# Mutating a minibinder against an ArnR1-like winged helix-turn-helix protein

The target is an ArnR1-like winged helix-turn-helix domain-containing protein from the TACK group.

Target sequence: MSSREFRPDLYVLARIIEALVNNGTMRRTRLATACGLSYDKFERYLEWMVSRGLVMIDGDGLVRLTRDGERTYEELVLWIKRYVGSLRINRI

Starting binder: MDKEFLKLAVEYAQLVKEYKKIKKKKISKKKKIKELKKILKKMIKTAKKINKFAEKNPLSLLEELIYILAQNINDKVIDHFINLAQ

Structure prediction before any mutation:
Amino acid sequence: MSSREFRPDLYVLARIIEALVNNGTMRRTRLATACGLSYDKFERYLEWMVSRGLVMIDGDGLVRLTRDGERTYEELVLWIKRYVGSLRINRI
Amino acid sequence: MDKEFLKLAVEYAQLVKEYKKIKKKKISKKKKIKELKKILKKMIKTAKKINKFAEKNPLSLLEELIYILAQNINDKVIDHFINLAQ
């Protein structure tokens, strides 16, 4: 069963989200270039992110971070900081 | 966030940590494979519990991102997010 074959790398998701936070709305190709992604790889990430409501594509084809995407990312950062001792691999 | 999900996600992350630690051990390949199989069995069991939870309680977007992190936890990703709070 392969209903969810695409499993994004959280670091790549973070780079895309942060590019949008820093630059606002962006064209797909500029965003892919800013994140160092091949266009094929970027399109898979974009499709996934749209389906989850992290980003949206407007009528002009520009990508923007949704309000839910912004809030969720901020919450994720806080959660990671809270649990950093449990999450690190090379912790003493 | 749901407390049961959080417990399972942290457990899964800790198992992935153990898996990566065993991969770095200086032991014979035969022993390493044996230890990795034990951890993978536990990871599969925990992942099945998370999937069963998600069938009845669709994960929020935050919960999904936490599970994605747990599935491939590594210090580079953790350090990145810690530094975002500059």

Nothing here is measured in a lab: every structure, and every verdict on a mutation, is a computed prediction.

## Design 1: L69I

Problem: The starting binder is the first template, meaning the best design so far. What does L69I do in its helix 3?

Solution: The predicted effect is negative. Isoleucine keeps leucine's contacts with target L10 and I80 and adds L76, but the binder shifts and its L6 leaves target W79. Branching nearer the backbone may fit this hydrophobic patch less well.

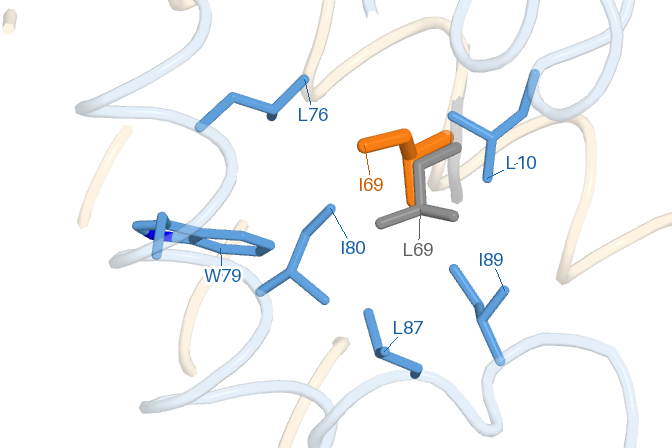
L69I, with the old side chain in gray, the new in orange, and target residues including L10, L76 and I80 in blue. Each close-up shows one of several predicted models, with close polar atoms joined by dashes; the text follows the consensus of the predictions, so the two can differ.

## Design 2: I66W and I68F

Problem: What happens when I66W and I68F put aromatic rings on helix 3?

Solution: The modelled interaction gets much weaker. In the template, I66 rests on target W79, and I68 on target P8, L10 and W48. The mutant cannot be placed reliably, so crowding is only a guess, and neither mutation can be blamed alone.

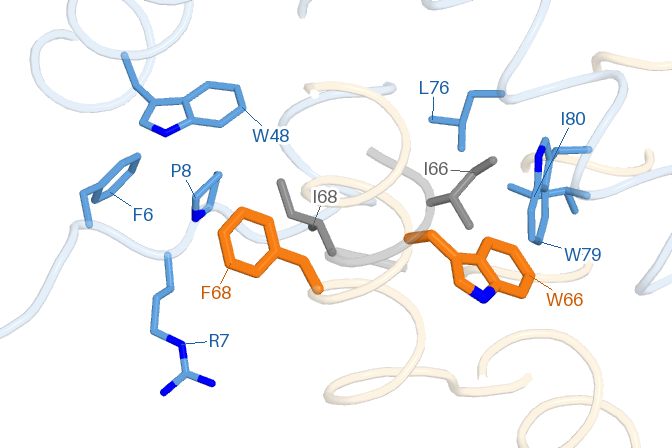
I66W and I68F near target P8, W48 and W79.

## Design 3: K17Q

Problem: How does K17Q, which removes a charge from helix 1, fare?

Solution: The predicted effect is about neutral, and the template stays. Lysine lies along the target's S86–I89 loop, hydrogen-bonding to the backbone of S86 and R88. Glutamine bonds to the target's L87 backbone instead, which may offset the lost contacts.

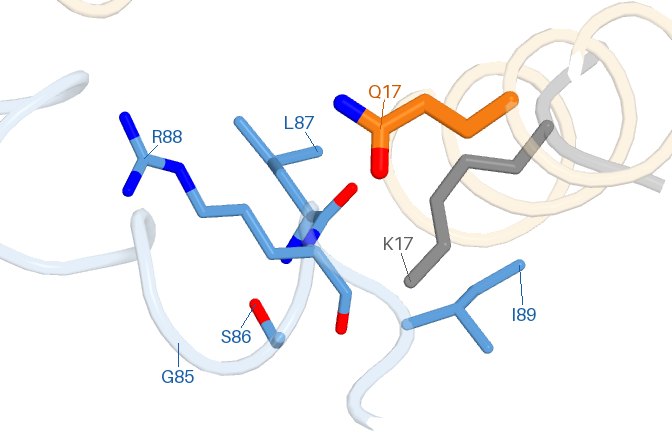
K17Q beside target S86, L87 and R88.

## Design 4: I68W

Problem: What comes of placing tryptophan in helix 3 with I68W?

Solution: The predicted effect is strongly negative. Tryptophan still meets target P8 and W48 but trades L10 for R7, and binder K17 loses its hydrogen bonds to the loop. The ring is probably too large for the space isoleucine fills.

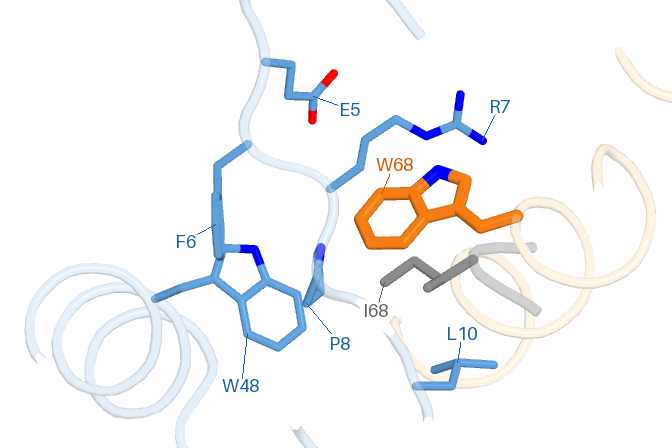
I68W among target R7, P8, L10 and W48.

## Design 5: L62A

Problem: Does L62A in helix 3 change the modelled interaction?

Solution: It gets far weaker. Leucine sits against T72, E75 and L76 on a target helix, whereas the alanine mutant has no dependable predicted placement. A methyl group is likely too short to cover that surface.

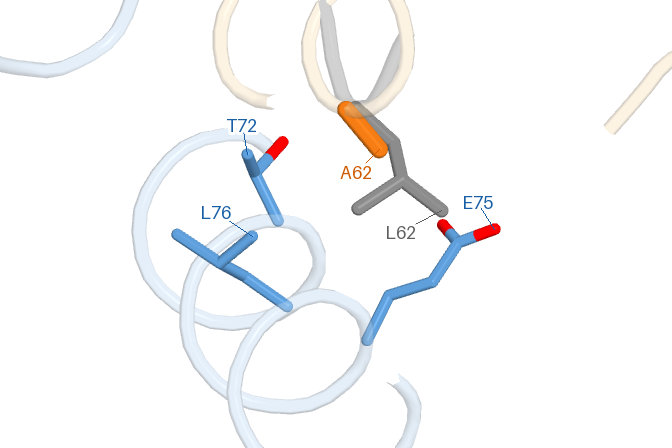
L62A facing target T72, E75 and L76.

## Design 6: L61W

Problem: What about L61W, one position earlier?

Solution: This mutation has a large negative predicted effect. Leucine touches target R52, L54 and T72; tryptophan loses L54, and the binder moves. The broad ring may be unable to settle where leucine does.

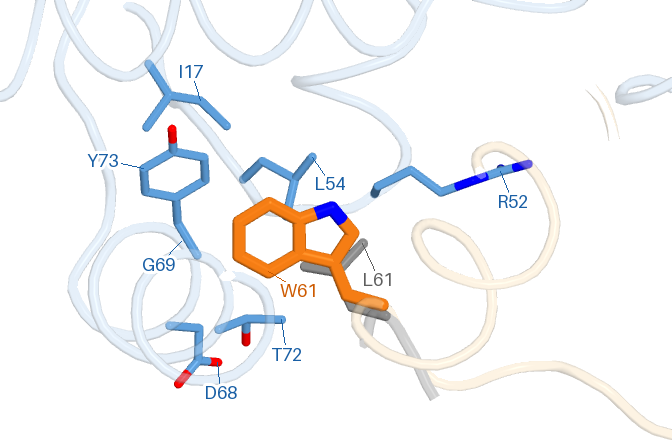
L61W with target R52, L54 and T72.

## Design 7: A13T and L62S

Problem: How do A13T in helix 1 and L62S in helix 3 act together?

Solution: The modelled interaction becomes much weaker. Binder A13 only grazes target L87, while threonine, in a shifted pose, reaches target W79, V84 and I89. Serine hydrogen-bonds to target E75 but gives up leucine's packing. Given L62A, that loss is a plausible cause, although A13T is not tested alone.

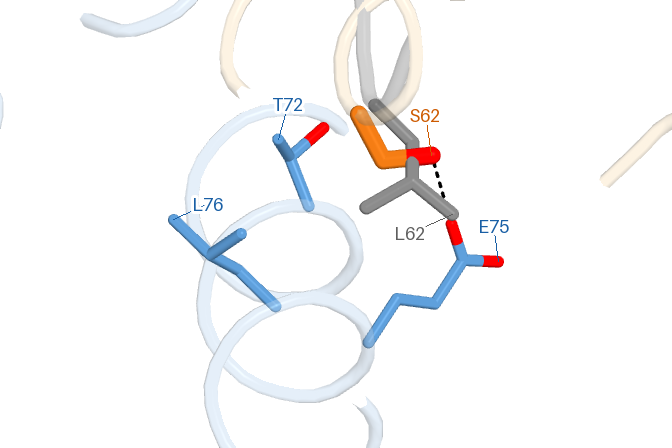
L62S next to target T72, E75 and L76.

## Design 8: L6F

Problem: What is the predicted effect of L6F in helix 1?

Solution: It is negative. Phenylalanine retains leucine's contact with target W79 and adds Y83, and binder M1 also reaches target W79. These added contacts do not explain the result.

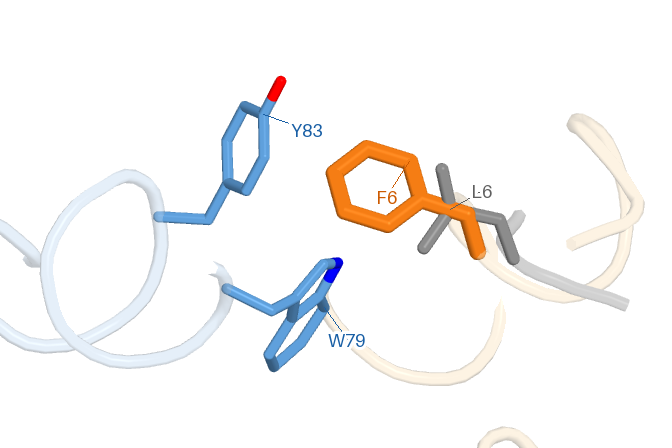
L6F beside target W79 and Y83.

## Design 9: I73T

Problem: How does the template respond to I73T, a polar mutation in helix 3?

Solution: The modelled interaction weakens. Isoleucine leans on target L87, but threonine finds no lasting partner. The binder shifts and its K17 loses hydrogen bonds to the loop, suggesting that a nonpolar side chain at 73 helps hold this region.

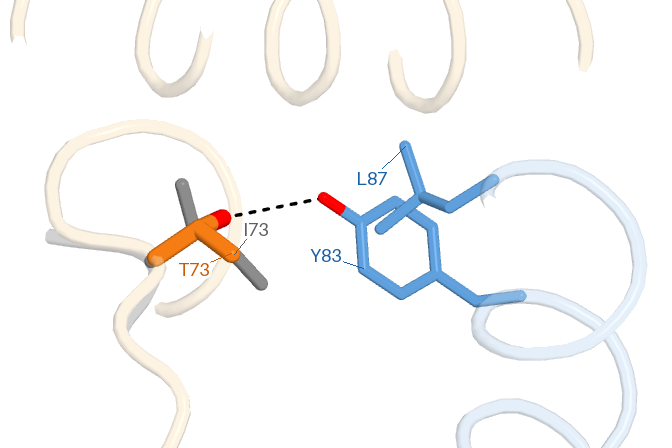
I73T near target Y83 and L87.

## Design 10: I73F and V77A

Problem: What follows from pairing I73F with V77A in helix 3?

Solution: The modelled interaction gets much stronger, and this design becomes the template. Position 73 exchanges target L87 for V84 and I92. Binder V77 only brushes target L10 and Y11, and alanine makes no consistent contact. The pose changes, bringing binder A9, A13 and K17 against target W79, Y83 and V84, respectively. This reseating may explain the gain, which belongs to the pair.

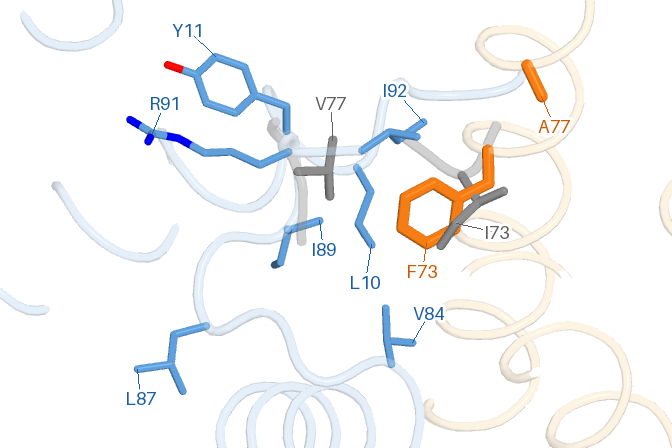
I73F and V77A with target L10, Y11, V84 and I92.

## Design 11: L6Q

Problem: With I73F and V77A in place, what does L6Q do?

Solution: The predicted effect is positive, so L6Q joins the template. Leucine now hardly reaches target W79, whereas glutamine hydrogen-bonds to both W79 and Y83. Its amide appears to suit their polar groups, the indole NH and the phenolic hydroxyl.

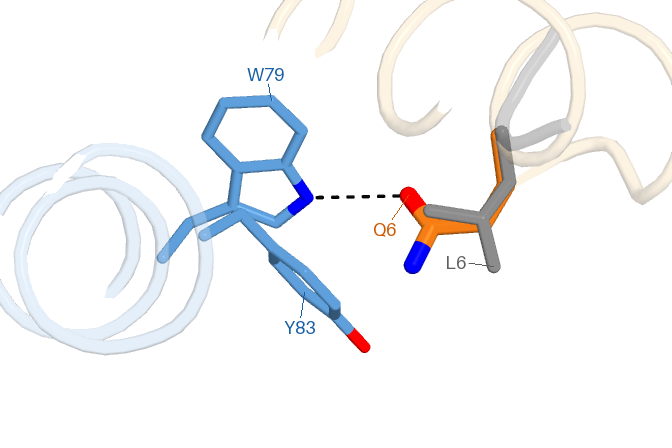
L6Q alongside target W79 and Y83.

## Design 12: K20R

Problem: Does K20R, which preserves the charge on helix 1, matter?

Solution: Yes, the modelled interaction strengthens, and K20R is carried forward. Lysine lies against target I92; arginine hydrogen-bonds to the backbone of target R88 and R91, and binder V16 gains contact with target I92. The guanidinium group's bonds seem to outweigh the nearby like charge of target R88.

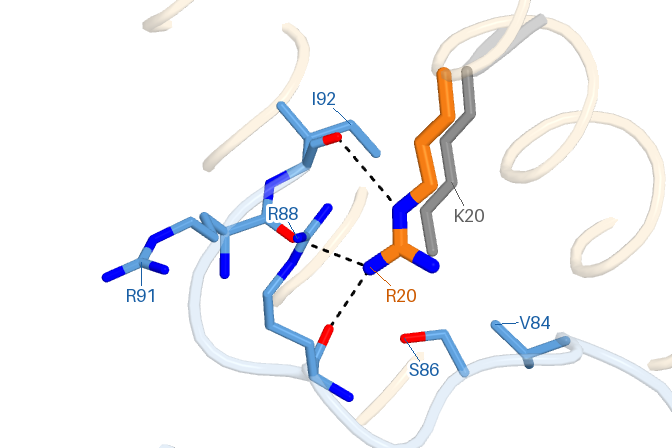
K20R by target R88, R91 and I92.

## Design 13: Y19F and E64Y

Problem: What results from Y19F in helix 1 together with E64Y in helix 3?

Solution: The pair has a negative predicted effect. Position 19 touches target I92 either way. Position 64 stays against target W48 and R52, but its salt bridge to R52 becomes a hydrogen bond. Losing the charge pairing may be the cost, though the mutations are not separated.

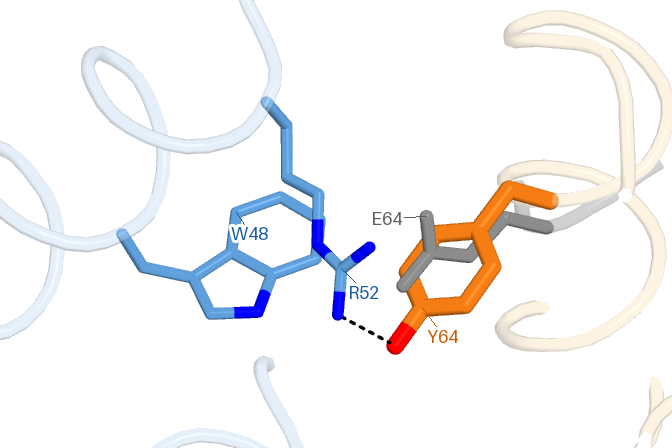
E64Y with target W48 and R52.

## Design 14: L62P

Problem: How does L62P, a proline in helix 3, compare with the template?

Solution: The modelled interaction is far weaker. Proline keeps target T72 and E75 but misses L76, and binder K76 and H80 lose contacts with the target's tail. Reduced hydrophobic coverage would fit all the mutations at position 62, and proline may also disturb the helix.

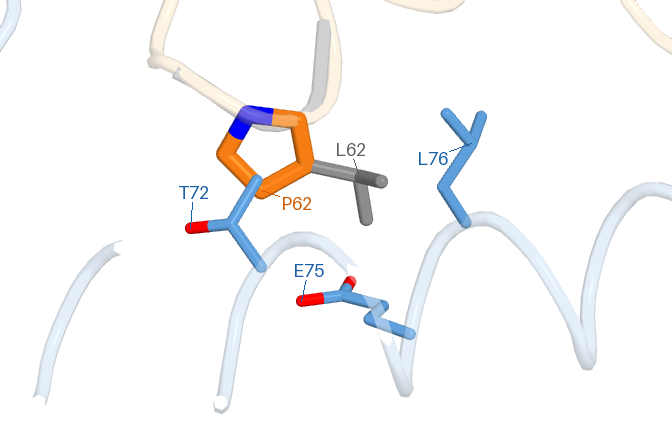
L62P opposite target T72, E75 and L76.

## Design 15: A77Y

Problem: What does A77Y bring to helix 3?

Solution: Its predicted effect is negative. In the current template, alanine touches target I92. Tyrosine instead hydrogen-bonds to target D9 and contacts L10 and Y11. The binder moves: its V16 and Y19 leave target I92, and its Q6 loses the bond to target W79. The larger side chain may favor a poorer overall pose.

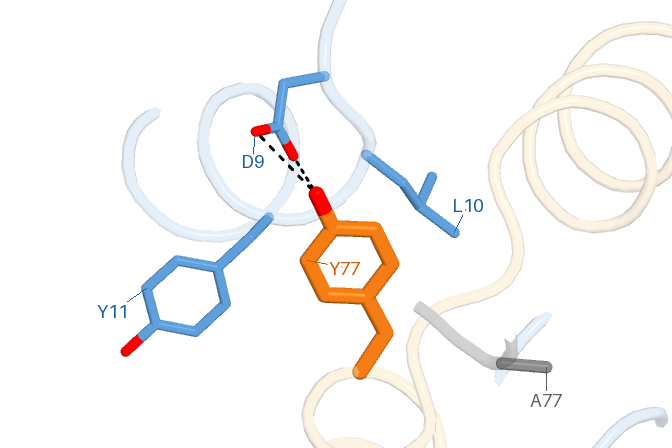
A77Y near target D9, L10 and Y11, with the old binder overlaid on the new pose.

## Design 16: Q6N and F73L

Problem: What happens when Q6N and F73L shrink side chains on helices 1 and 3?

Solution: The modelled interaction is essentially unchanged, so the template stands. Asparagine keeps the hydrogen bond to target W79 but not Y83. Phenylalanine nestles against target V84, I89 and I92, while leucine only skims I89, R91 and I92. The thinner contacts leave the tie unexplained.

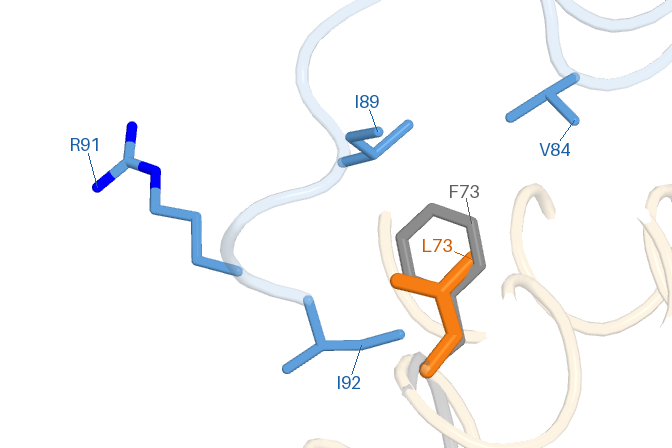
F73L among target V84, I89, R91 and I92.

## The overall best design

Design 12, carrying L6Q, K20R, I73F and V77A, is the best. Its interface is confidently predicted, and its modelled interaction is much stronger than the starting binder's.

Final sequence: MDKEFQKLAVEYAQLVKEYRKIKKKKISKKKKIKELKKILKKMIKTAKKINKFAEKNPLSLLEELIYILAQNFNDKAIDHFINLAQ

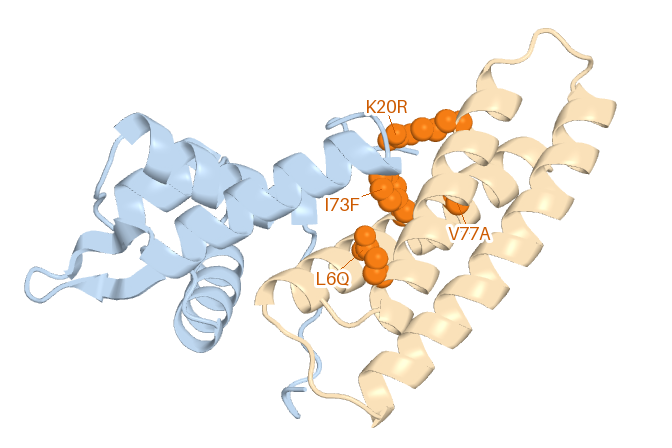
The final complex, with the target in pale blue, the binder in pale orange and the mutated side chains as orange spheres.

## What does this target want from a binder?

The predictions favor an aliphatic core on helix 3. Binder L61, L62, I68 and L69, accompanied by L65 and I66, cover a target surface that includes L10, W48, L54, L76, W79 and I80. Beside them, binder E64 pairs with target R52.

On helix 1, they favor hydrogen-bonding side chains: an amide at position 6 for target W79 and Y83, and arginine at 20 for the backbone of the target's tail. Near target I92, they favor a hydrophobic residue at binder position 73 combined with alanine at 77. Phenylalanine serves at 73, though leucine does about as well alongside Q6N.

The predictions argue against tryptophan at binder position 61 or 68, small residues or proline at 62, isoleucine at 69, threonine at 73, phenylalanine at 6 and tyrosine at 77. Several of these make new contacts, so extra contacts alone do not ensure a stronger modelled interaction.